The starting design was a 63-residue helical minibinder against a GNAT family N-acetyltransferase from a Chloroflexota bacterium. All structures and effects described here are model predictions, untested by experiment.

Target: MELQIVRTRHPPDAYLQQLVTLLRSEYAEINLDDLRGRLALLPDDDRFFLALDAEILIGYAHFRVTHGLAHEEGVELLDLIVSAPHRREGVGRRLMTAGEIWAVQAERAKLVFRADVVRTEVLAFFSALGYEPTSTSQEYVRDLGAARRAEAPTRPQ

Starting binder: MKTRREEWREIFEEIVKEVPPEDRKRLLKALGELIGRAGDAGEKDLSDILQIFAEALLEKMKE

The predicted pose of the binder on its target:
């Protein structure tokens, strides 16, 4: 395997269909038009890292600069995906190292990742890279749209 | 047999030994900028070679 790591602000069109395929391995129902639309809305501070084996996309990582008033700015890993046939070949490690280099270049002191605590294989991977757990949090969600479509309109007073 | 990446890595490991410790962070920042510019320009091979250099330098900085 002749692995190359490419850092980019905007994944090239030539790789977008392959990126769709890779994303579907971890996420429901995304198509090329969805991906293009989502990419167009992302902050300019985001960075993508593509792992290529002779023009074949075998992994990717997505990082975002975090900003805050109450804590140091950092870098957050939003996605790390390696295609199943290429797992345990060091691809994930190289993608994370590329992100760490970018974080140092951008003068950020921390690289942060959040994972489900039940995904023990993911936690083991990051522990082997020297990442340490710091906190556990609860996600709360409120649906602001679809539930209200089911109610009949009420008449005013 | 060595891959192309392994050959580049060995070259850069020797080069980073000659970089004074006080200059390493500044060099890493410059490499990061060049990696980004090469990637934005579609220079995939150059971006990857520079990435290998930066990896060797980062590893040296951790010693």
């Amino acid at each position: 395997m002749e692995l190359q790591i490419v850092r980019t602000r905007h994944p090239p069109d030539a790789y977008l269909q392959q990126l769709v395929t890779l994303l579907r391995s971890e996420y429901a129902e995304i198509n090329l038009d969805d991906l293009r639309g989502r990419l167009a809305l992302l902050p300019d501070d985001d960075r993508f890292f593509l792992a290529l084996d002779a023009e074949i996309l075998i992994g990717y990582a997505h990082f975002r600069v975090t900003h805050g008033l109450a804590h140091e700015e950092g870098v957050e890993l939003l996605d790390l995906i390696v295609s199943a046939p290429h797992r345990r070949e060091g691809v994930g490690r190289r993608l994370m190292t590329a992100g760490e280099i970018w974080a140092v270049q951008a003068e950020r002191a921390k690289l942060v990742f959040r994972a489900d605590v039940v995904r023990t294989e993911v936690l083991a991977f990051f522990s082997a890279l020297g990442y340490e757990p710091t906190s556990t949090s609860q996600e709360y969600v409120r649906d602001l749209g679809a539930a209200r479509r089911a109610e009949a309109p009420t008449r005013p007073q | 047999m060595k891959t192309r990446r392994e050959e580049w890595r060995e070259i850069f490991e020797e080069i980073v030994k000659e970089v004074p410790p006080e200059d390493r962070k500044r060099l890493l920042k410059a490499l990061g900028e060049l990696i980004g510019r090469a990637g934005d320009a579609g220079e995939k091979d150059l971006s990857d070679i520079l990435q290998i250099f930066a990896e060797a330098l980062l590893e040296k900085m951790k010693e």

The binder sat mainly on its second and third helices. Binder L28 and A54 packed on the target helix carrying I101, while I35, K44, D45 and D48 met the strand running through target Q4 and R7. Salt bridges included binder D48 with target R94 and binder K29 with target E107. Each variant was built on the best design so far, called the reference, and compared with it. All mutations were in the binder.

## G32T

G32T was predicted to be deleterious. The glycine in helix 2 had made a backbone hydrogen bond to target R7, but with threonine no reliable binding pose emerged. A branched side chain may have been too bulky this close to the target.

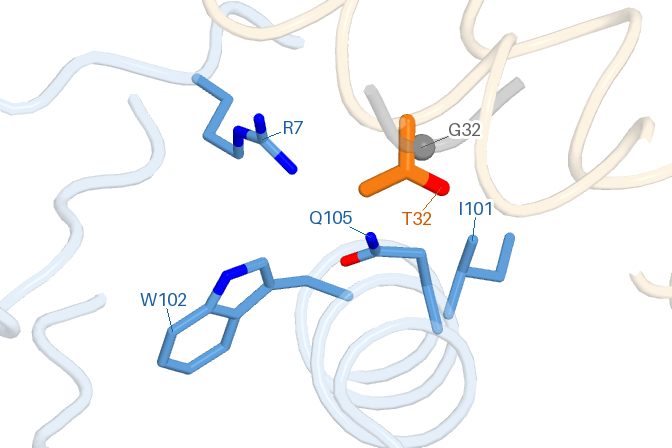
G32T near target R7, I101, W102 and Q105, with the old side chain gray, the new one orange and target residues blue. In every panel, a dashed line is a polar contact in that particular model; the description keeps to bonds found in a majority of the models.

## K62R

K62R, at the end of helix 3, was predicted to be beneficial and became the reference. Lysine had only grazed target E100, whereas arginine formed a salt bridge with it, perhaps helped by its broader charged group. Binder K29 stopped packing on target Q105.

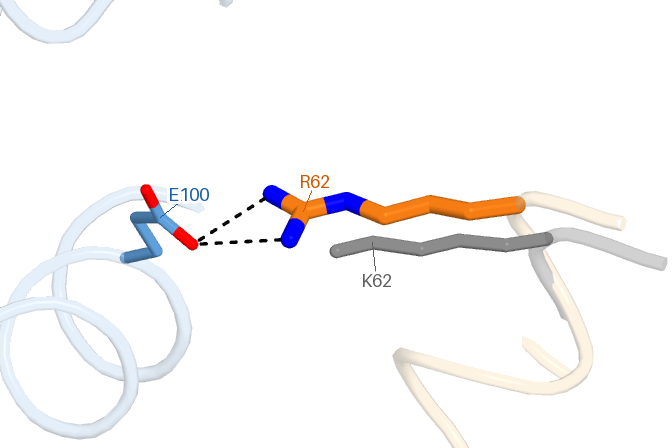
K62R beside target E100.

## D45M

The prediction for D45M was deleterious. The aspartate in helix 3 had hydrogen-bonded to target Q4, which methionine hardly reached. Losing that polar contact probably outweighed binder K29's renewed packing on target Q105.

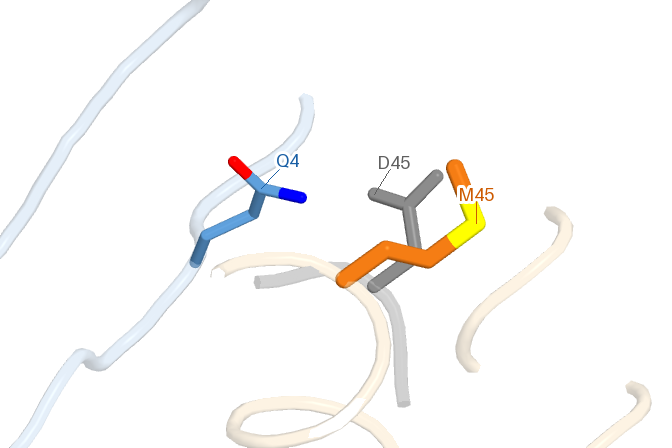
D45M beside target Q4.

## D45T and D48Y

Together, D45T and D48Y were predicted to be deleterious. Threonine lost the hydrogen bond to target Q4. Tyrosine still packed on Q4 and hydrogen-bonded to target E2, but gave up the aspartate's bond to the target I5 backbone and its salt bridge with R94. Either mutation could have been responsible.

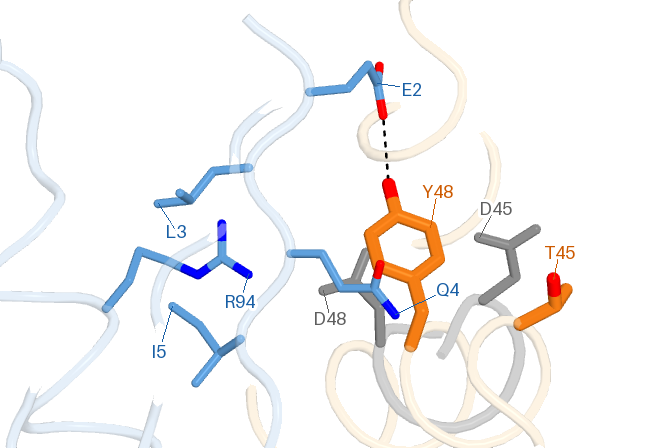
D48Y and D45T with target E2, L3, Q4, I5 and R94.

## E33W

E33W in helix 2 was also predicted to be deleterious. Glutamate had hydrogen-bonded to target Q105, while tryptophan merely brushed Q105 and R7. The large ring apparently found no packing to repay the lost bond.

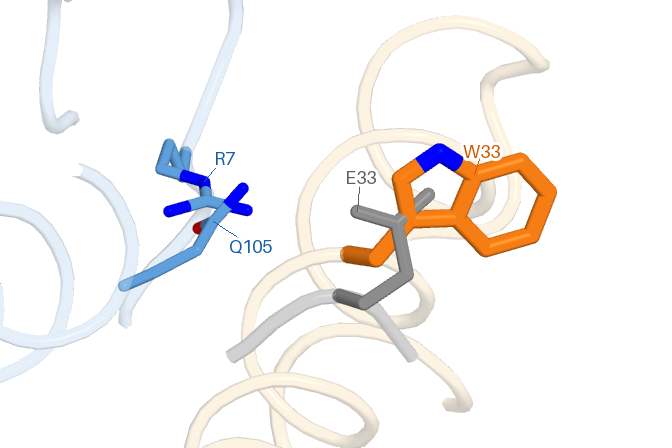
E33W near target R7 and Q105.

## G32S

G32S was predicted to be beneficial and joined K62R in the reference. Serine kept the backbone hydrogen bond to target R7, added hydrogen bonds to R7 and Q105, and packed on Q105. Given the threonine result, the site seemed to have room for a hydroxyl but not an extra methyl.

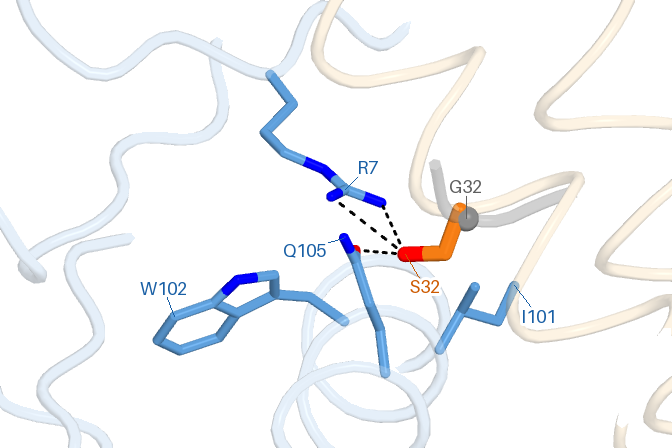
G32S among target R7, I101, W102 and Q105.

## D45T

On its own, D45T was predicted to be strongly deleterious. Threonine made only marginal contact with target Q4 in place of the aspartate's hydrogen bond. Its hydroxyl was apparently no substitute for the carboxylate, and β-branching may also have strained the helix.

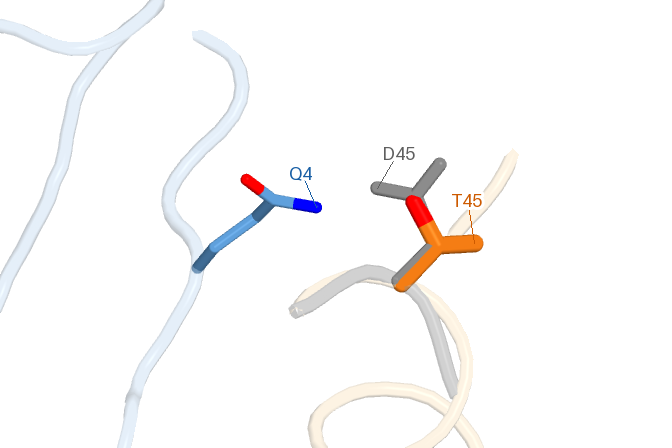
D45T beside target Q4.

## L58V

For L58V in helix 3, the predicted effect was strongly deleterious. Leucine had lightly touched target T97, E100 and I101. Valine packed on I101 alone, and binder K44 lost its packing on target L52. These small shifts do not explain so large an effect, though valine's lower helix propensity may have contributed.

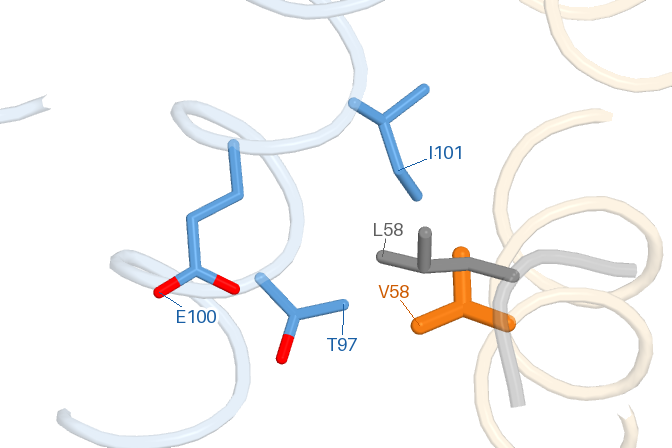
L58V near target T97, E100 and I101.

## R4H and L28F

The pair R4H and L28F was predicted to be beneficial, and both were carried forward. In helix 1, histidine made a backbone hydrogen bond to target E2, which arginine had scarcely touched. In helix 2, phenylalanine kept leucine's packing on target I101 and V104 and added packing and a backbone hydrogen bond at Q105.

Elsewhere, binder D40 gained a hydrogen bond to target T8, while binder S32 lost its backbone bond to target R7 and binder E33 its bond to target Q105. This variant could not separate the two mutations.

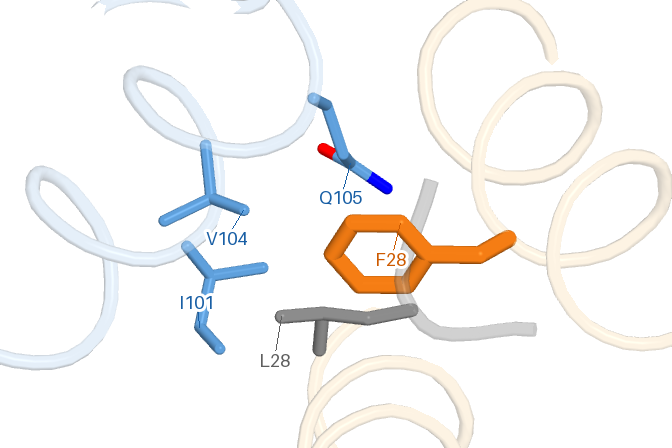
L28F against target I101, V104 and Q105.

## F28L

Reverting with F28L, while keeping H4, was predicted to be deleterious. Leucine still packed on target I101 and V104 but lost both contacts with Q105. The bonds that binder S32 and E33 had given up returned without compensating. The aromatic ring thus appeared useful in itself, probably by covering more of the target helix.

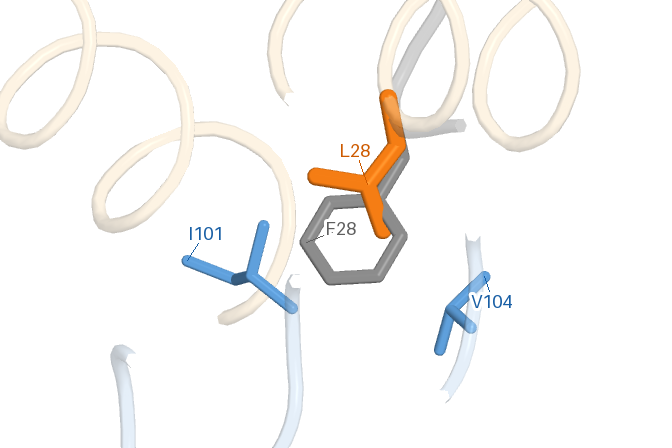
F28L with target I101 and V104, with the old binder laid onto the new pose.

## R62N

R62N came out as deleterious in the prediction. In this reference, arginine only skimmed target V104 and no longer showed the salt bridge with E100, and asparagine made no consistent contact. The contacts explain little here, although arginine's length and charge may still have helped near the acidic E100.

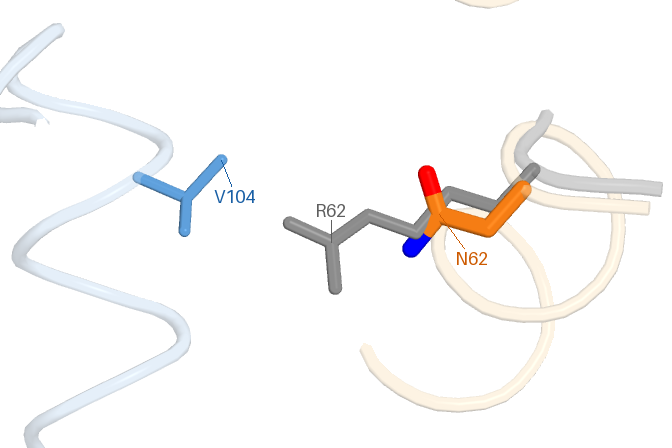
R62N near target V104.

## F28L and D45E

Combining F28L with D45E was predicted to be strongly deleterious. Leucine again lost target Q105, and glutamate failed to keep the hydrogen bond to target Q4. Binder D40 and K44 also lost hydrogen bonds to the target. F28L alone had cost less, suggesting that D45E added to the penalty and that position 45 needed aspartate's length as well as its charge.

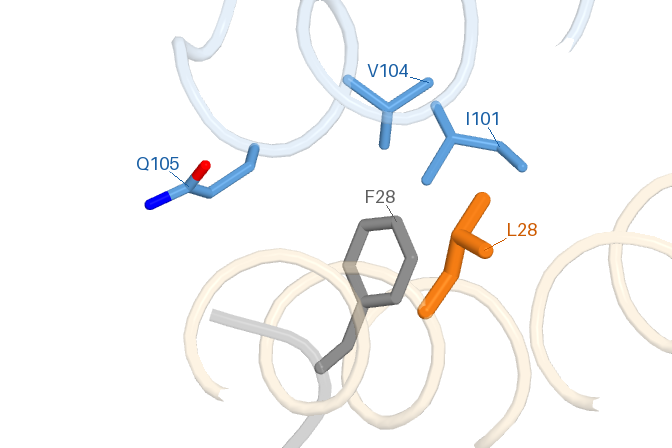
F28L against target I101, V104 and Q105.

## H4Y and D48N

H4Y with D48N was predicted to be deleterious. Tyrosine packed on target E2 but lacked histidine's backbone hydrogen bond. Asparagine preserved the contacts with target Q4 and the I5 backbone but, being uncharged, lost the salt bridge with R94. Both losses were plausible causes, and neither was isolated.

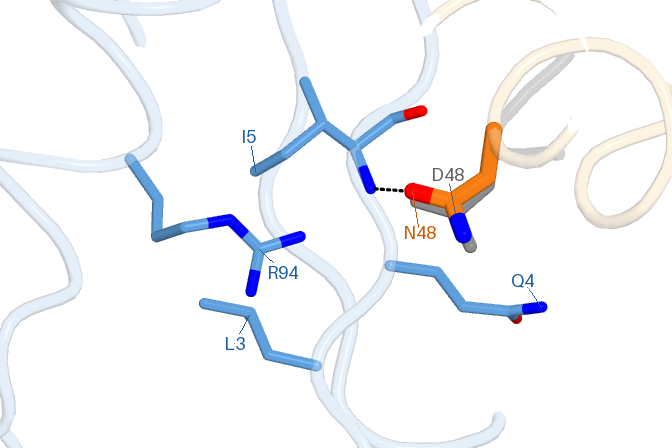
D48N with target L3, Q4, I5 and R94.

## Q51V

A strongly deleterious effect was predicted for Q51V in helix 3. Glutamine had hydrogen-bonded to target R7 and packed on A98, linking the target's strand and helix. Valine did neither and only grazed target I5, presumably because it was too short and nonpolar.

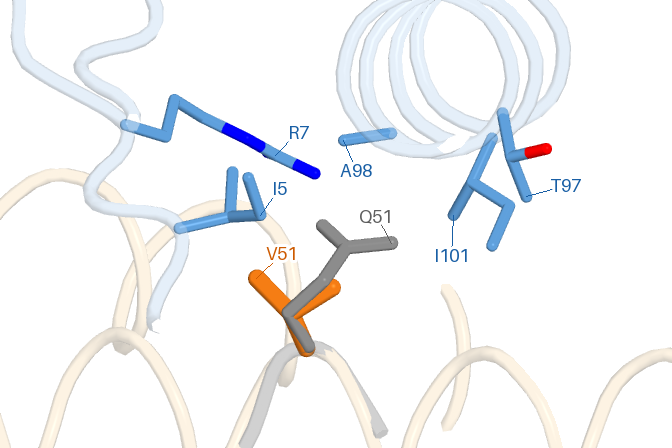
Q51V among target I5, R7, T97, A98 and I101.

## G39S

G39S in helix 2 was predicted to be strongly deleterious. Glycine had been in light contact with target V6, R7, T8 and P12, and with serine the binder could not be placed with confidence. The helix probably passed too close to the target here to admit even a small side chain.

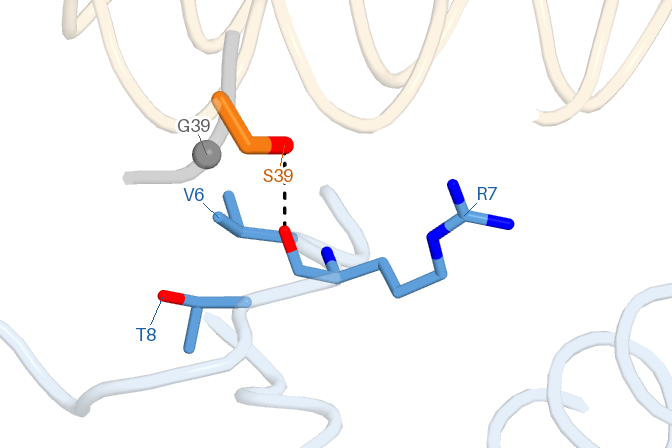
G39S near target V6, R7 and T8.

## H4Y and R24Y

H4Y and R24Y together were predicted to be deleterious. Tyrosine at position 4 traded the backbone bond to target E2 for packing on E2 and a hydrogen bond to Q4. Position 24, in helix 2, had no lasting target contact with either residue. Binder Q51 lost its contacts with target R7 and A98, which may have mattered, but the cost could not be assigned to one mutation.

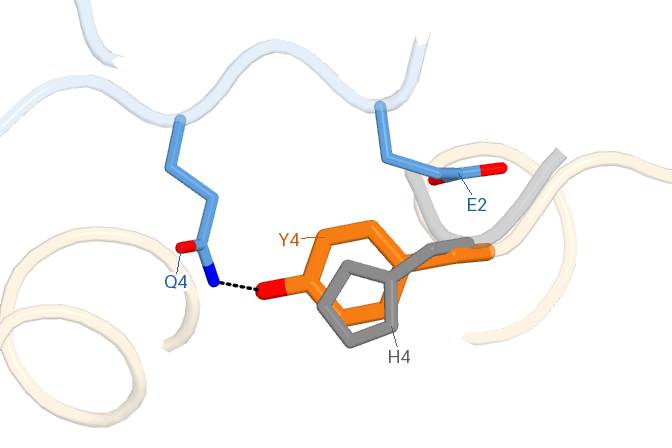
H4Y beside target E2 and Q4.

## The best design and what the target favors

The best design carried R4H, L28F, G32S and K62R. It was predicted to be far better than the start, with a confidently modelled interface.

Final binder: MKTHREEWREIFEEIVKEVPPEDRKRLFKALSELIGRAGDAGEKDLSDILQIFAEALLEKMRE

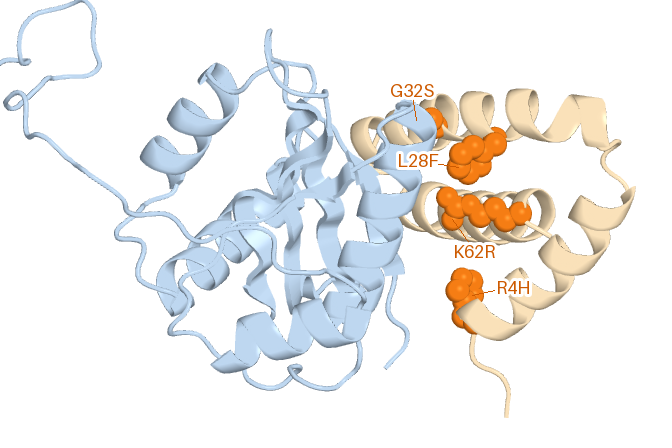
The final complex, with the target pale blue, the binder pale orange and side chains that differ from the start as orange spheres.

The predictions favored hydrophobic cover on the target helix, with an aromatic residue at binder position 28 over target I101, V104 and Q105, and leucine at 58. Along the target strand they favored polar side chains of the right length: serine at 32 for target R7 and Q105, aspartate at 45 for target Q4, and glutamine at 51 for target R7. Binder position 39 was best left as glycine, 33 as glutamate and 62 as arginine. Histidine at 4 and aspartate at 48, the latter paired with target R94, had weaker support because they were changed only in pairs.

The changes to avoid were added bulk at 39, β-branched residues at 32, 45, 51 and 58, and large hydrophobic groups in place of the polar residues at 33 and 45.